Student: One loop of this CBS domain-containing protein presents a proline, its ring surrounded by side chains from a designed nanobody.

The target is: MCVGDIMNSPVHTVDMDDWLSTVKTIFDRARCHHVVVLDRSRVFGVVSDRDILRVVSPFVGNPLMERPQDVGTTRRRVHQIMSRKPTTITPDQPVAVAAARMLGERVSSLPVVDDDDALVGIVTTRDILTWAVNNNPAPPAG

The starting nanobody is: QVQLVETGGGLVQPGGSLRLSCTASGFSDGFYNMTWYRQAPGKQRELVAVIAYFSGRTNYTDSVRGRFTISRDNTKNMVYLQMNSLKPEDTAVYYCNVIGSNSWGQGTQVTVSS

In silico complex, binder last:
């Protein structure tokens, strides 16, 4: 079982100069937890929904609670908050290698790149757990 | 599943123009940056152009800059590539895709010959 068999594709991306409001919109609408940051089509960084929670007001997009100062928290560029130089993986590598790499690097996702360093997907701790459940049948419901 | 359908290819003389169209579907949402790639026989697939969903920013490989224009209609999930001043070296199968995708359509053949 290889990374390409369990990864998510396509993956949401932004440019490093995009606004955090763009990333917030993606997380609100797409139900994803990680966005890959590109510089000229190359992987440059990663932003997680947890990164957004630390910086962006929880009231952004709430019609009852939002104030102008809350919206102001989205007026930063992605490169100001992203995790830089993410460790990547290729789709032909074993799932266990992805898991070990996540543990060793203390990250919850790895951008998946092909042999030309083109982004083809993302693999997450959730994907690893889903794979583990499928390869170790769940105990009876209780 | 992502489904990509490319149309608009054909045979054209050097200096001519073609407009390629791409319909993309099967996404859980539509907030994806779109690309055109091309692949000539015996060569690797190469990036031609990209257009960002939110900002509308475009970028091009150097060999097509100034001759090709990528555009999109987000309400129709359509992406276009206007190809002007076509050269024999532009002969390839053209594919649209989403950055970060591992799925491909059949592509559309563009042939530029005298």
């Amino acid at each position: 079982m290889c990374v390409g068999d369990i990864m998510n594709s396509p993956v949401h991306t932004v440019d490093m100069d995009d606004w955090l409001s763009t990333v917030k919109t993606i997380f609100d609408r797409a139900r994803c937890h990680h966005v890959v940051v590109l510089d000229r089509s190359r992987v440059f960084g990663v932003v997680s929904d947890r990164d957004i929670l630390r910086v962006v007001s929880p009231f952004v997009g709430n019609p009852l609670m939002e104030r102008p100062q809350d919206v102001g928290t989205t007026r930063r560029r992605v490169h100001q908050i992203m995790s830089r130089k993410p460790t990547t993986i290729t789709p032909d590598q074993p799932v266990a290698v992805a898991a070990a790499r996540m543990l060793g690097e203390r990250v919850s996702s790895l951008p998946v790149v092909d042999d030309d360093d083109a982004l083809v997907g993302i693999v997450t701790t959730r994907d690893i757990l889903t794979w583990a459940v499928n390869n170790n049948p769940a105990p009876p419901a209780g | 599943q992502v489904q990509l359908v490319e149309t608009g290819g054909g045979l054209v003389q050097p200096g001519g123009s073609l407009r390629l169209s791409c319909t993309a579907s099967g996404f859980s949402d539509g907030f994806y940056n779109m690309t055109w790639y091309r692949q000539a026989p015996g060569k690797q697939r190469e990036l031609v152009a990209v257009i960002a969903y939110f900002s509308g920013r475009t970028n091009y490989t150097d060999s097509v800059r100034g001759r090709f224009t990528i555009s999109r209609d987000n309400t129709k999930n359509m992406v276009y590539l206007q190809m002007n001043s076509l050269k024999p070296e532009d002969t390839a199968v053209y594919y649209c895709n989403v950055i970060g995708s591992n799925s491909w359509g059949q592509g559309t053949q563009v042939t530029v010959s005298s």

How do they meet?

Tutor: That proline is the target's Pro10. The nanobody's CDR1 and CDR3 gather around it, while CDR2 reaches a helix and two aspartates. All substitutions are in the nanobody, numbered sequentially along its chain. Every structure here, and every gain, loss or tie, is computed rather than measured.

Student: What does p.Tyr32Phe do in CDR1?

Tutor: Predicted affinity is about the same, so tyrosine stays. Either ring lies against the target's Pro10, Val11 and His12, suggesting that the hydroxyl adds little here.

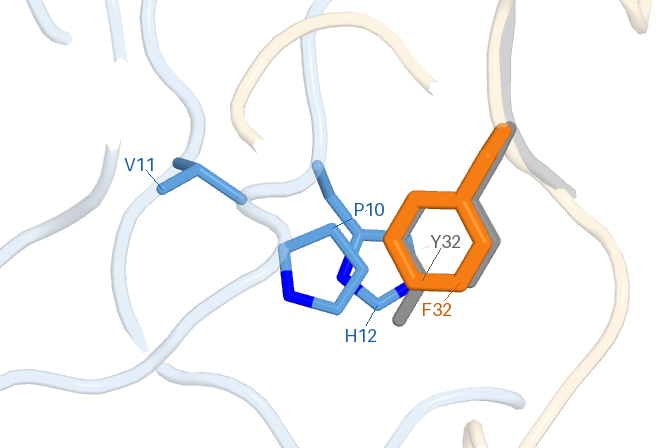
p.Tyr32Phe beside the target's Pro10, Val11 and His12, with the old side chain gray, the new one orange and target residues blue. Only one of the repeated predictions is pictured each time, with dashes for its possible hydrogen bonds; the description keeps to bonds found in a majority of the models.

Student: And p.Asn102Ile in CDR3?

Tutor: It is level by the score and is not kept. Isoleucine retains the contact with the target's Met7 and the backbone hydrogen bond to Ser9, and adds Pro91 and Val120. Meanwhile, the binder's Ile99 loses the target's Leu38, perhaps offsetting that gain.

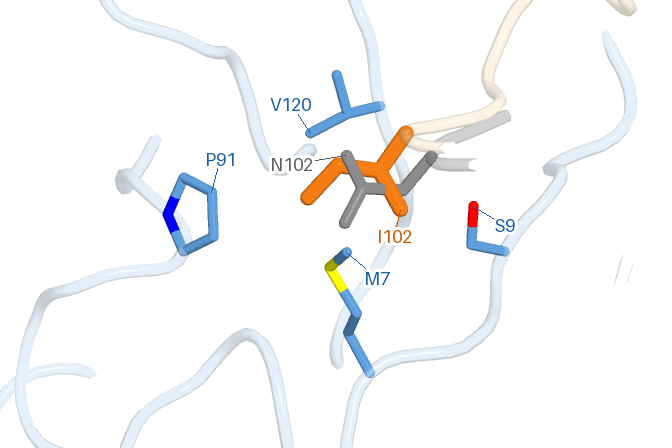
p.Asn102Ile with the target's Met7, Ser9, Pro91 and Val120.

Student: What about p.Ile99Val?

Tutor: Predicted affinity is higher, making this the best design so far. Isoleucine touches the target's Leu38, whereas valine rests on Thr13. One carbon shorter, it may fit more comfortably against that strand.

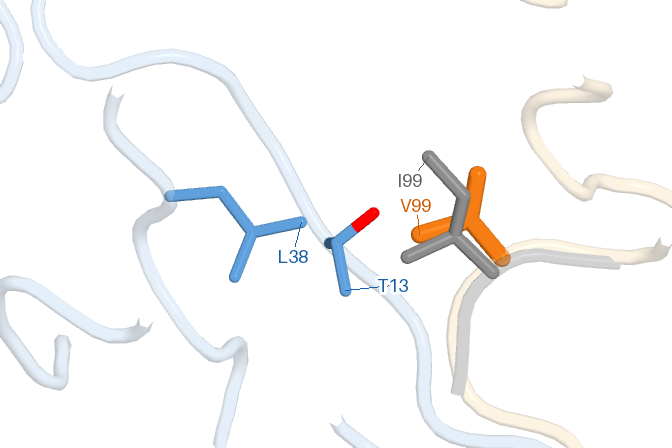
p.Ile99Val with the target's Thr13 and Leu38.

Student: With Val99 in place, how does p.Phe54Tyr fare in CDR2?

Tutor: This mutant is inferior by the score. Both rings cover the target's helical Thr22, Thr25 and Ile26, so the contacts offer no clear explanation. Possibly the hydroxyl gives up water without finding a partner.

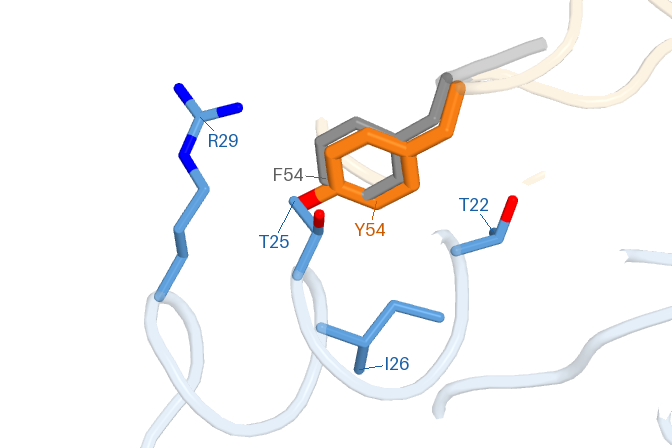
p.Phe54Tyr with the target's Thr22, Thr25, Ile26 and Arg29.

Student: What happens with p.Gly100Glu in CDR3?

Tutor: Predicted affinity is far lower. Glycine's backbone hydrogen-bonds to the target's Ser9 and to the backbone of Val11, but the mutant has no reliable placement. So close an approach probably leaves no room for glutamate.

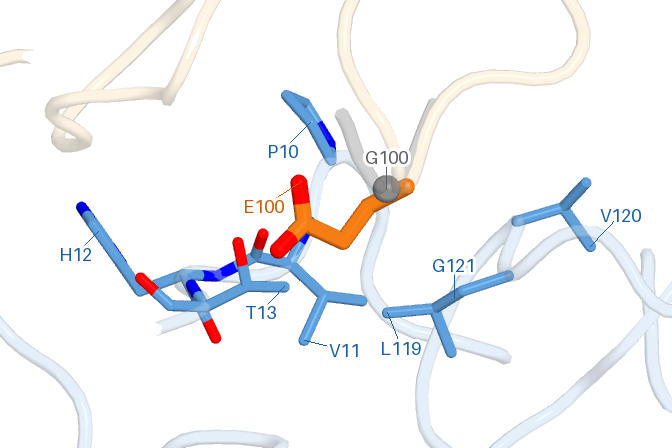
p.Gly100Glu laid onto the earlier pose, near the target's Val11, Thr13 and Leu119.

Student: And p.Phe31Leu in CDR1?

Tutor: It is superior by the score and becomes the best design so far. Leucine meets the target's Arg29 just as phenylalanine does, although the binder's Asn33 loses its hydrogen bond to the target's Thr13. The contacts leave the gain unexplained, though a smaller side chain may sit better beside arginine's hydrocarbon stem.

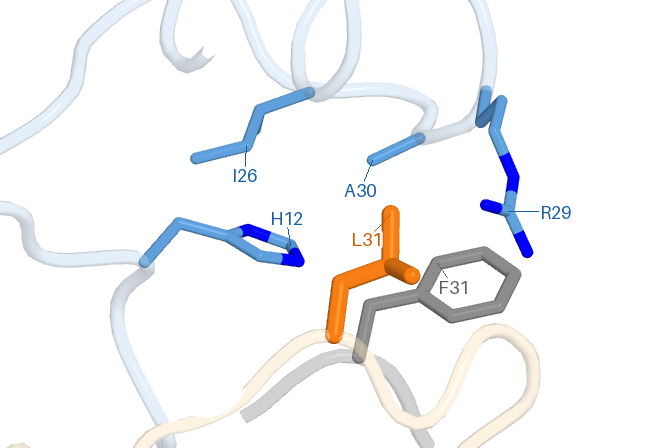
p.Phe31Leu with the target's His12, Ile26, Arg29 and Ala30.

Student: Carrying Val99 and Leu31 forward, what about p.Gly100Glu + p.Ser101Ala?

Tutor: Predicted affinity is much lower. Glycine's backbone bonds and serine's contact with the target's Pro10 give way to an uncertain pose. Glu100 does similar harm alone, so this says little about alanine.

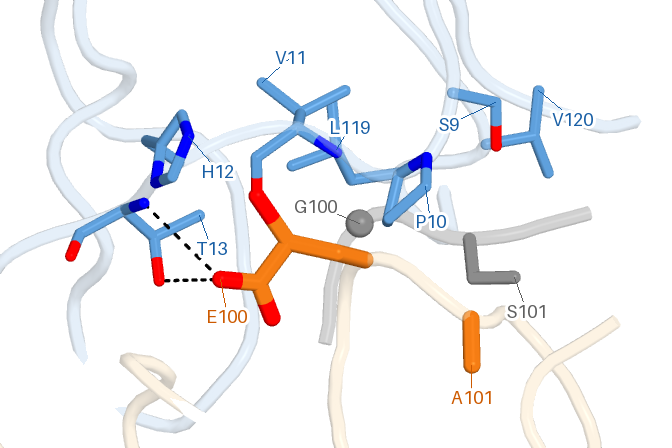
p.Gly100Glu + p.Ser101Ala near the target's Ser9, Pro10 and Val11.

Student: How does p.Tyr32Lys + p.Gly100Tyr compare?

Tutor: It is far inferior by the score, with no dependable binding arrangement. In the best design so far, Tyr32 covers the target's Pro10, Val11 and His12 and also hydrogen-bonds to His12. Removing that ring could hurt, as could crowding position 100, and this pair cannot separate the two.

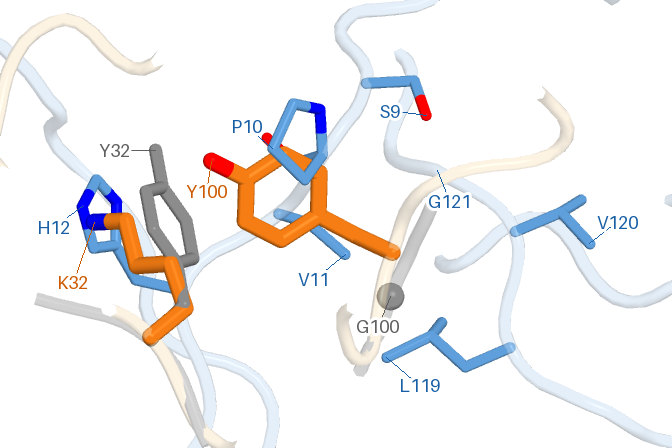
p.Tyr32Lys + p.Gly100Tyr laid onto the earlier pose, near the target's Pro10, Val11, His12 and Leu119.

Student: What about p.Leu31Met + p.Tyr53Leu?

Tutor: Predicted affinity is lower. Methionine reaches the target's Ala30 as well as Arg29, but position 53 in CDR2 loses its faint contact with Arg29. The binder's Arg57 also loses its salt bridge to the target's Asp15. Either substitution could be responsible.

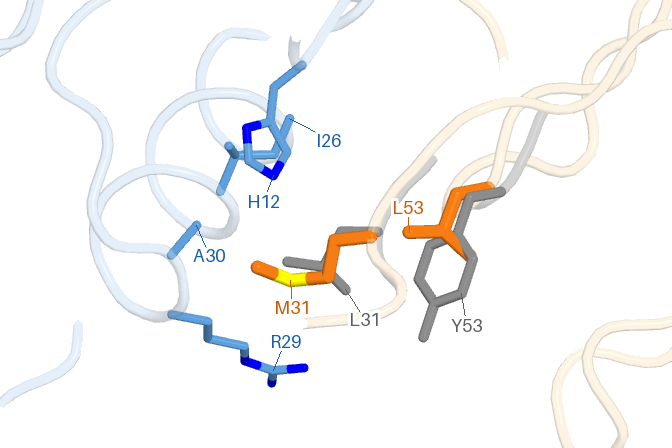
p.Leu31Met + p.Tyr53Leu near the target's Ile26, Arg29 and Ala30.

Student: And p.Ser55Gly + p.Asn102Ile?

Tutor: The pair is superior by the score, giving a new best design so far. Position 55 makes no lasting target contact either way, though glycine may let CDR2 turn more easily. Ile102 keeps asparagine's contacts with the target's Met7, Val120 and Ser9, and adds a hydrogen bond between its backbone and Val120's. Since Ile102 alone is neutral in the starting design and Gly55 is untested alone, the credit belongs to the pair.

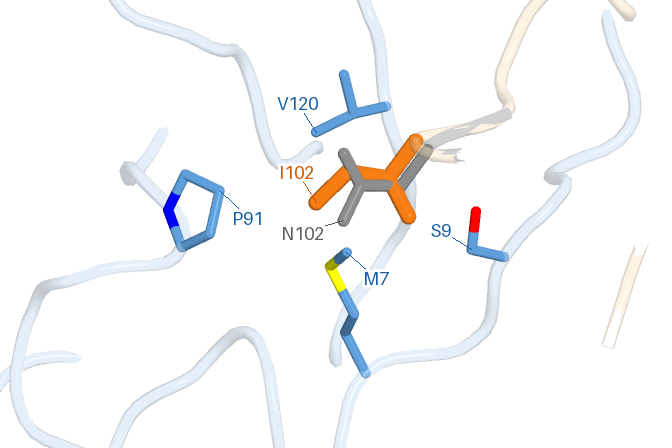
p.Asn102Ile with the target's Met7, Ser9, Pro91 and Val120.

Student: Keeping both, what does p.Gly100Gln do?

Tutor: Predicted affinity is far lower. Glycine pairs with the backbone of the target's Val11, while glutamine yields no trustworthy pose. Glutamine is neutral, so glutamate's charge is unlikely to be the whole problem.

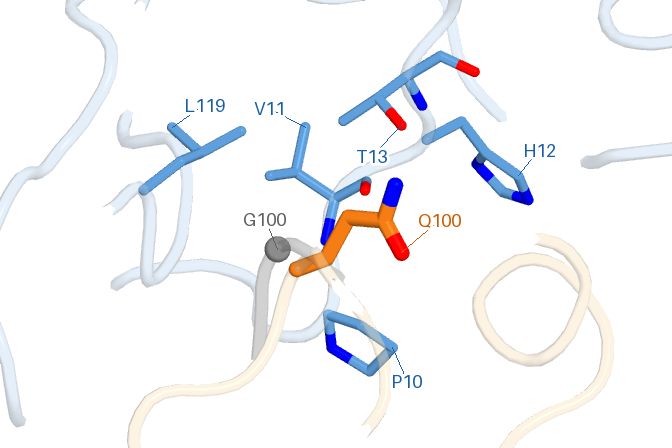
p.Gly100Gln laid onto the earlier pose, near the target's Val11, Thr13 and Leu119.

Student: What about the smaller p.Gly100Ser?

Tutor: By the score, it too is far inferior. The pose that pairs glycine with the target's Val11 becomes uncertain. Even a small side chain may not fit, or the loop may need backbone angles that only glycine readily adopts.

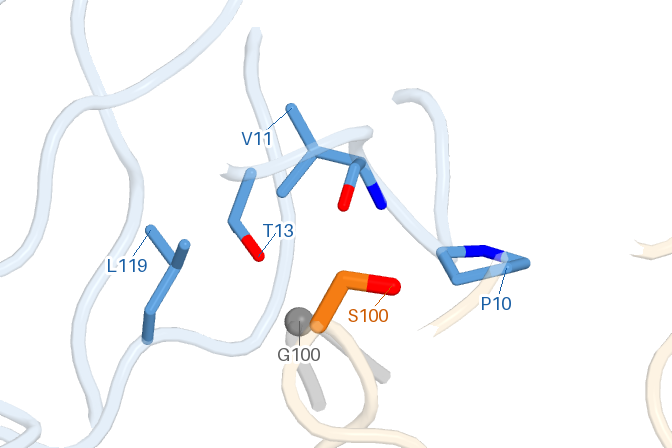
p.Gly100Ser laid onto the earlier pose, near the target's Pro10, Val11, Thr13 and Leu119.

Student: Next door, how does p.Ser101Phe fare?

Tutor: Predicted affinity is much lower. Phenylalanine keeps serine's contact with the target's Pro10 and adds Ser9, to which the binder's Gly100 also regains a backbone bond. However, the framework's Val2 leaves Pro10. The large ring may disturb the fit around the proline despite the added contacts.

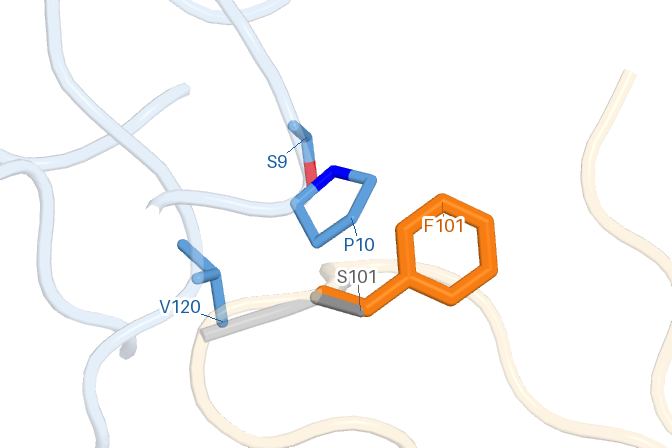
p.Ser101Phe with the target's Ser9, Pro10 and Val120.

Student: And p.Gly100Arg?

Tutor: That mutant is far inferior by the score. Glycine's pairing with the target's Val11 is replaced by an unresolved pose. Acidic, neutral and basic replacements all fare alike, which points to space or backbone shape.

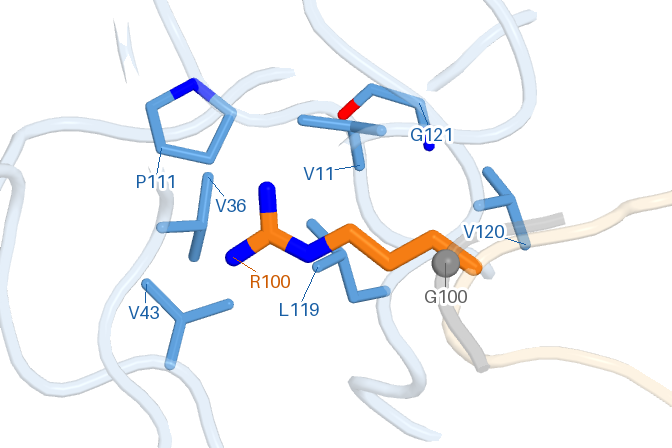
p.Gly100Arg laid onto the earlier pose, near the target's Val11, Val36, Val43, Pro111 and Leu119.

Student: What comes of p.Leu31Ile?

Tutor: Predicted affinity is lower. Both isomers touch the target's Arg29, so the contacts do not distinguish them. Isoleucine branches closer to the backbone, which may suit this part of CDR1 less well.

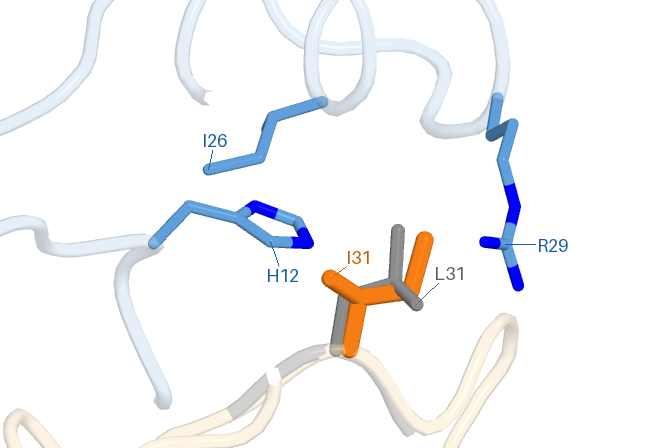
p.Leu31Ile with the target's His12, Ile26 and Arg29.

Student: How about p.Ser101Thr?

Tutor: It is inferior by the score. Threonine stays on the target's Pro10 and gains a hydrogen bond to Ser9, but the binder's Ile102 loses its backbone pairing with the target's Val120. As with phenylalanine, extra bulk seems to cost a contact nearby.

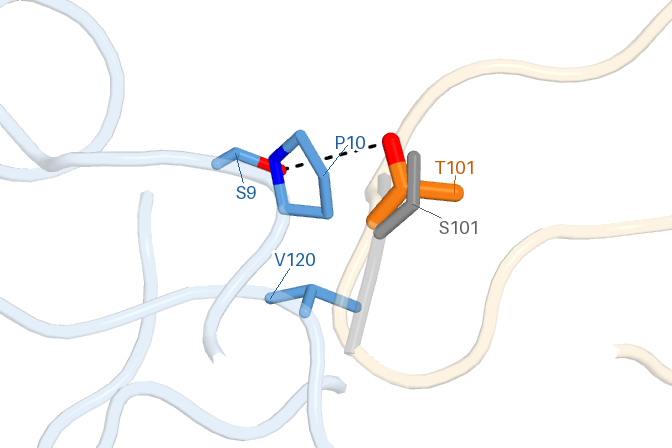
p.Ser101Thr with the target's Ser9, Pro10 and Val120.

Student: And p.Tyr32Thr + p.Ser101Met?

Tutor: Predicted affinity is far lower, and no convincing pose emerges. Both original residues lie against the target's Pro10, with tyrosine also engaging Val11 and His12. Losing the ring or enlarging position 101 could each account for this.

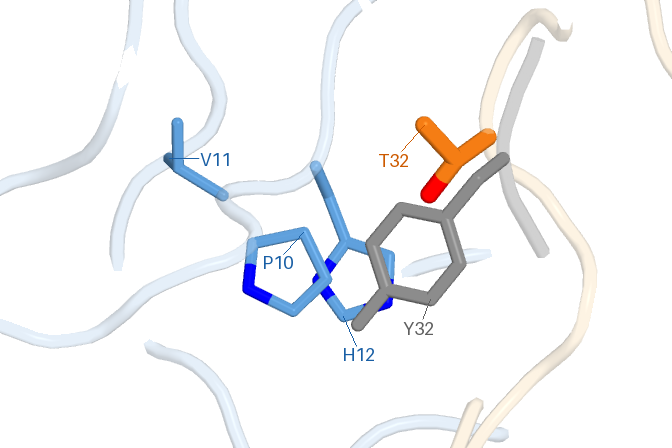
p.Tyr32Thr laid onto the earlier pose, beside the target's Pro10, Val11 and His12.

Student: What does p.Arg57Tyr do in CDR2?

Tutor: It is far inferior by the score. Arginine forms a salt bridge with the target's Asp18, whereas the tyrosine mutant cannot be placed reliably. A neutral ring cannot supply that charge pairing, which probably helps anchor CDR2.

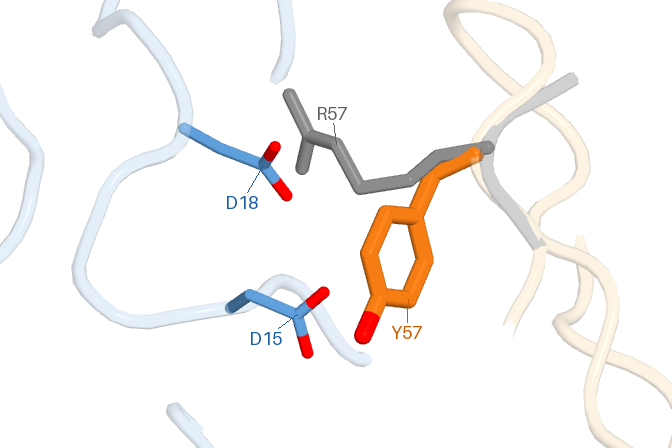
p.Arg57Tyr laid onto the earlier pose, near the target's Asp15 and Asp18.

Student: Which design is best overall?

Tutor: The one carrying p.Phe31Leu + p.Ser55Gly + p.Ile99Val + p.Asn102Ile. Its predicted affinity is far higher than the starting design's, with moderate confidence in the modelled interface.

Its sequence is: QVQLVETGGGLVQPGGSLRLSCTASGFSDGLYNMTWYRQAPGKQRELVAVIAYFGGRTNYTDSVRGRFTISRDNTKNMVYLQMNSLKPEDTAVYYCNVVGSISWGQGTQVTVSS

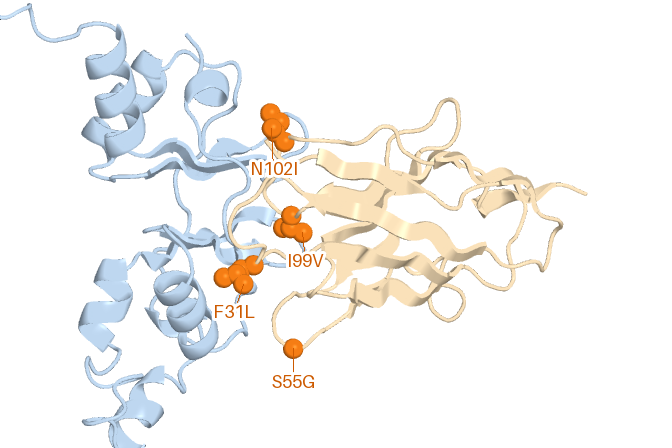
The final complex, with the target pale blue, the binder pale orange and side chains that differ from the start as orange spheres.

Student: So what does this target want from a binder?

Tutor: The predictions favor a close fit around the target's Pro10, supplied by the binder's Val2, Tyr32, Val98 and Ser101. Position 32 accepts either tyrosine or phenylalanine, and position 101 does best with small serine. Above all, they favor glycine at 100, paired with the backbone of the target's Val11. On either side, Val99 suits the target's Thr13, and Ile102, accompanied by Gly55, lies along Met7 and Val120.

Farther out, they favor Leu31 against the target's Arg29, Phe54 on the helix at Thr22, Thr25 and Ile26, and positively charged Arg57 opposite Asp18. They disfavor a side chain at 100, added bulk at 101, isoleucine at 31 and tyrosine at 54 or 57, and extra contacts alone are no assurance of higher predicted affinity.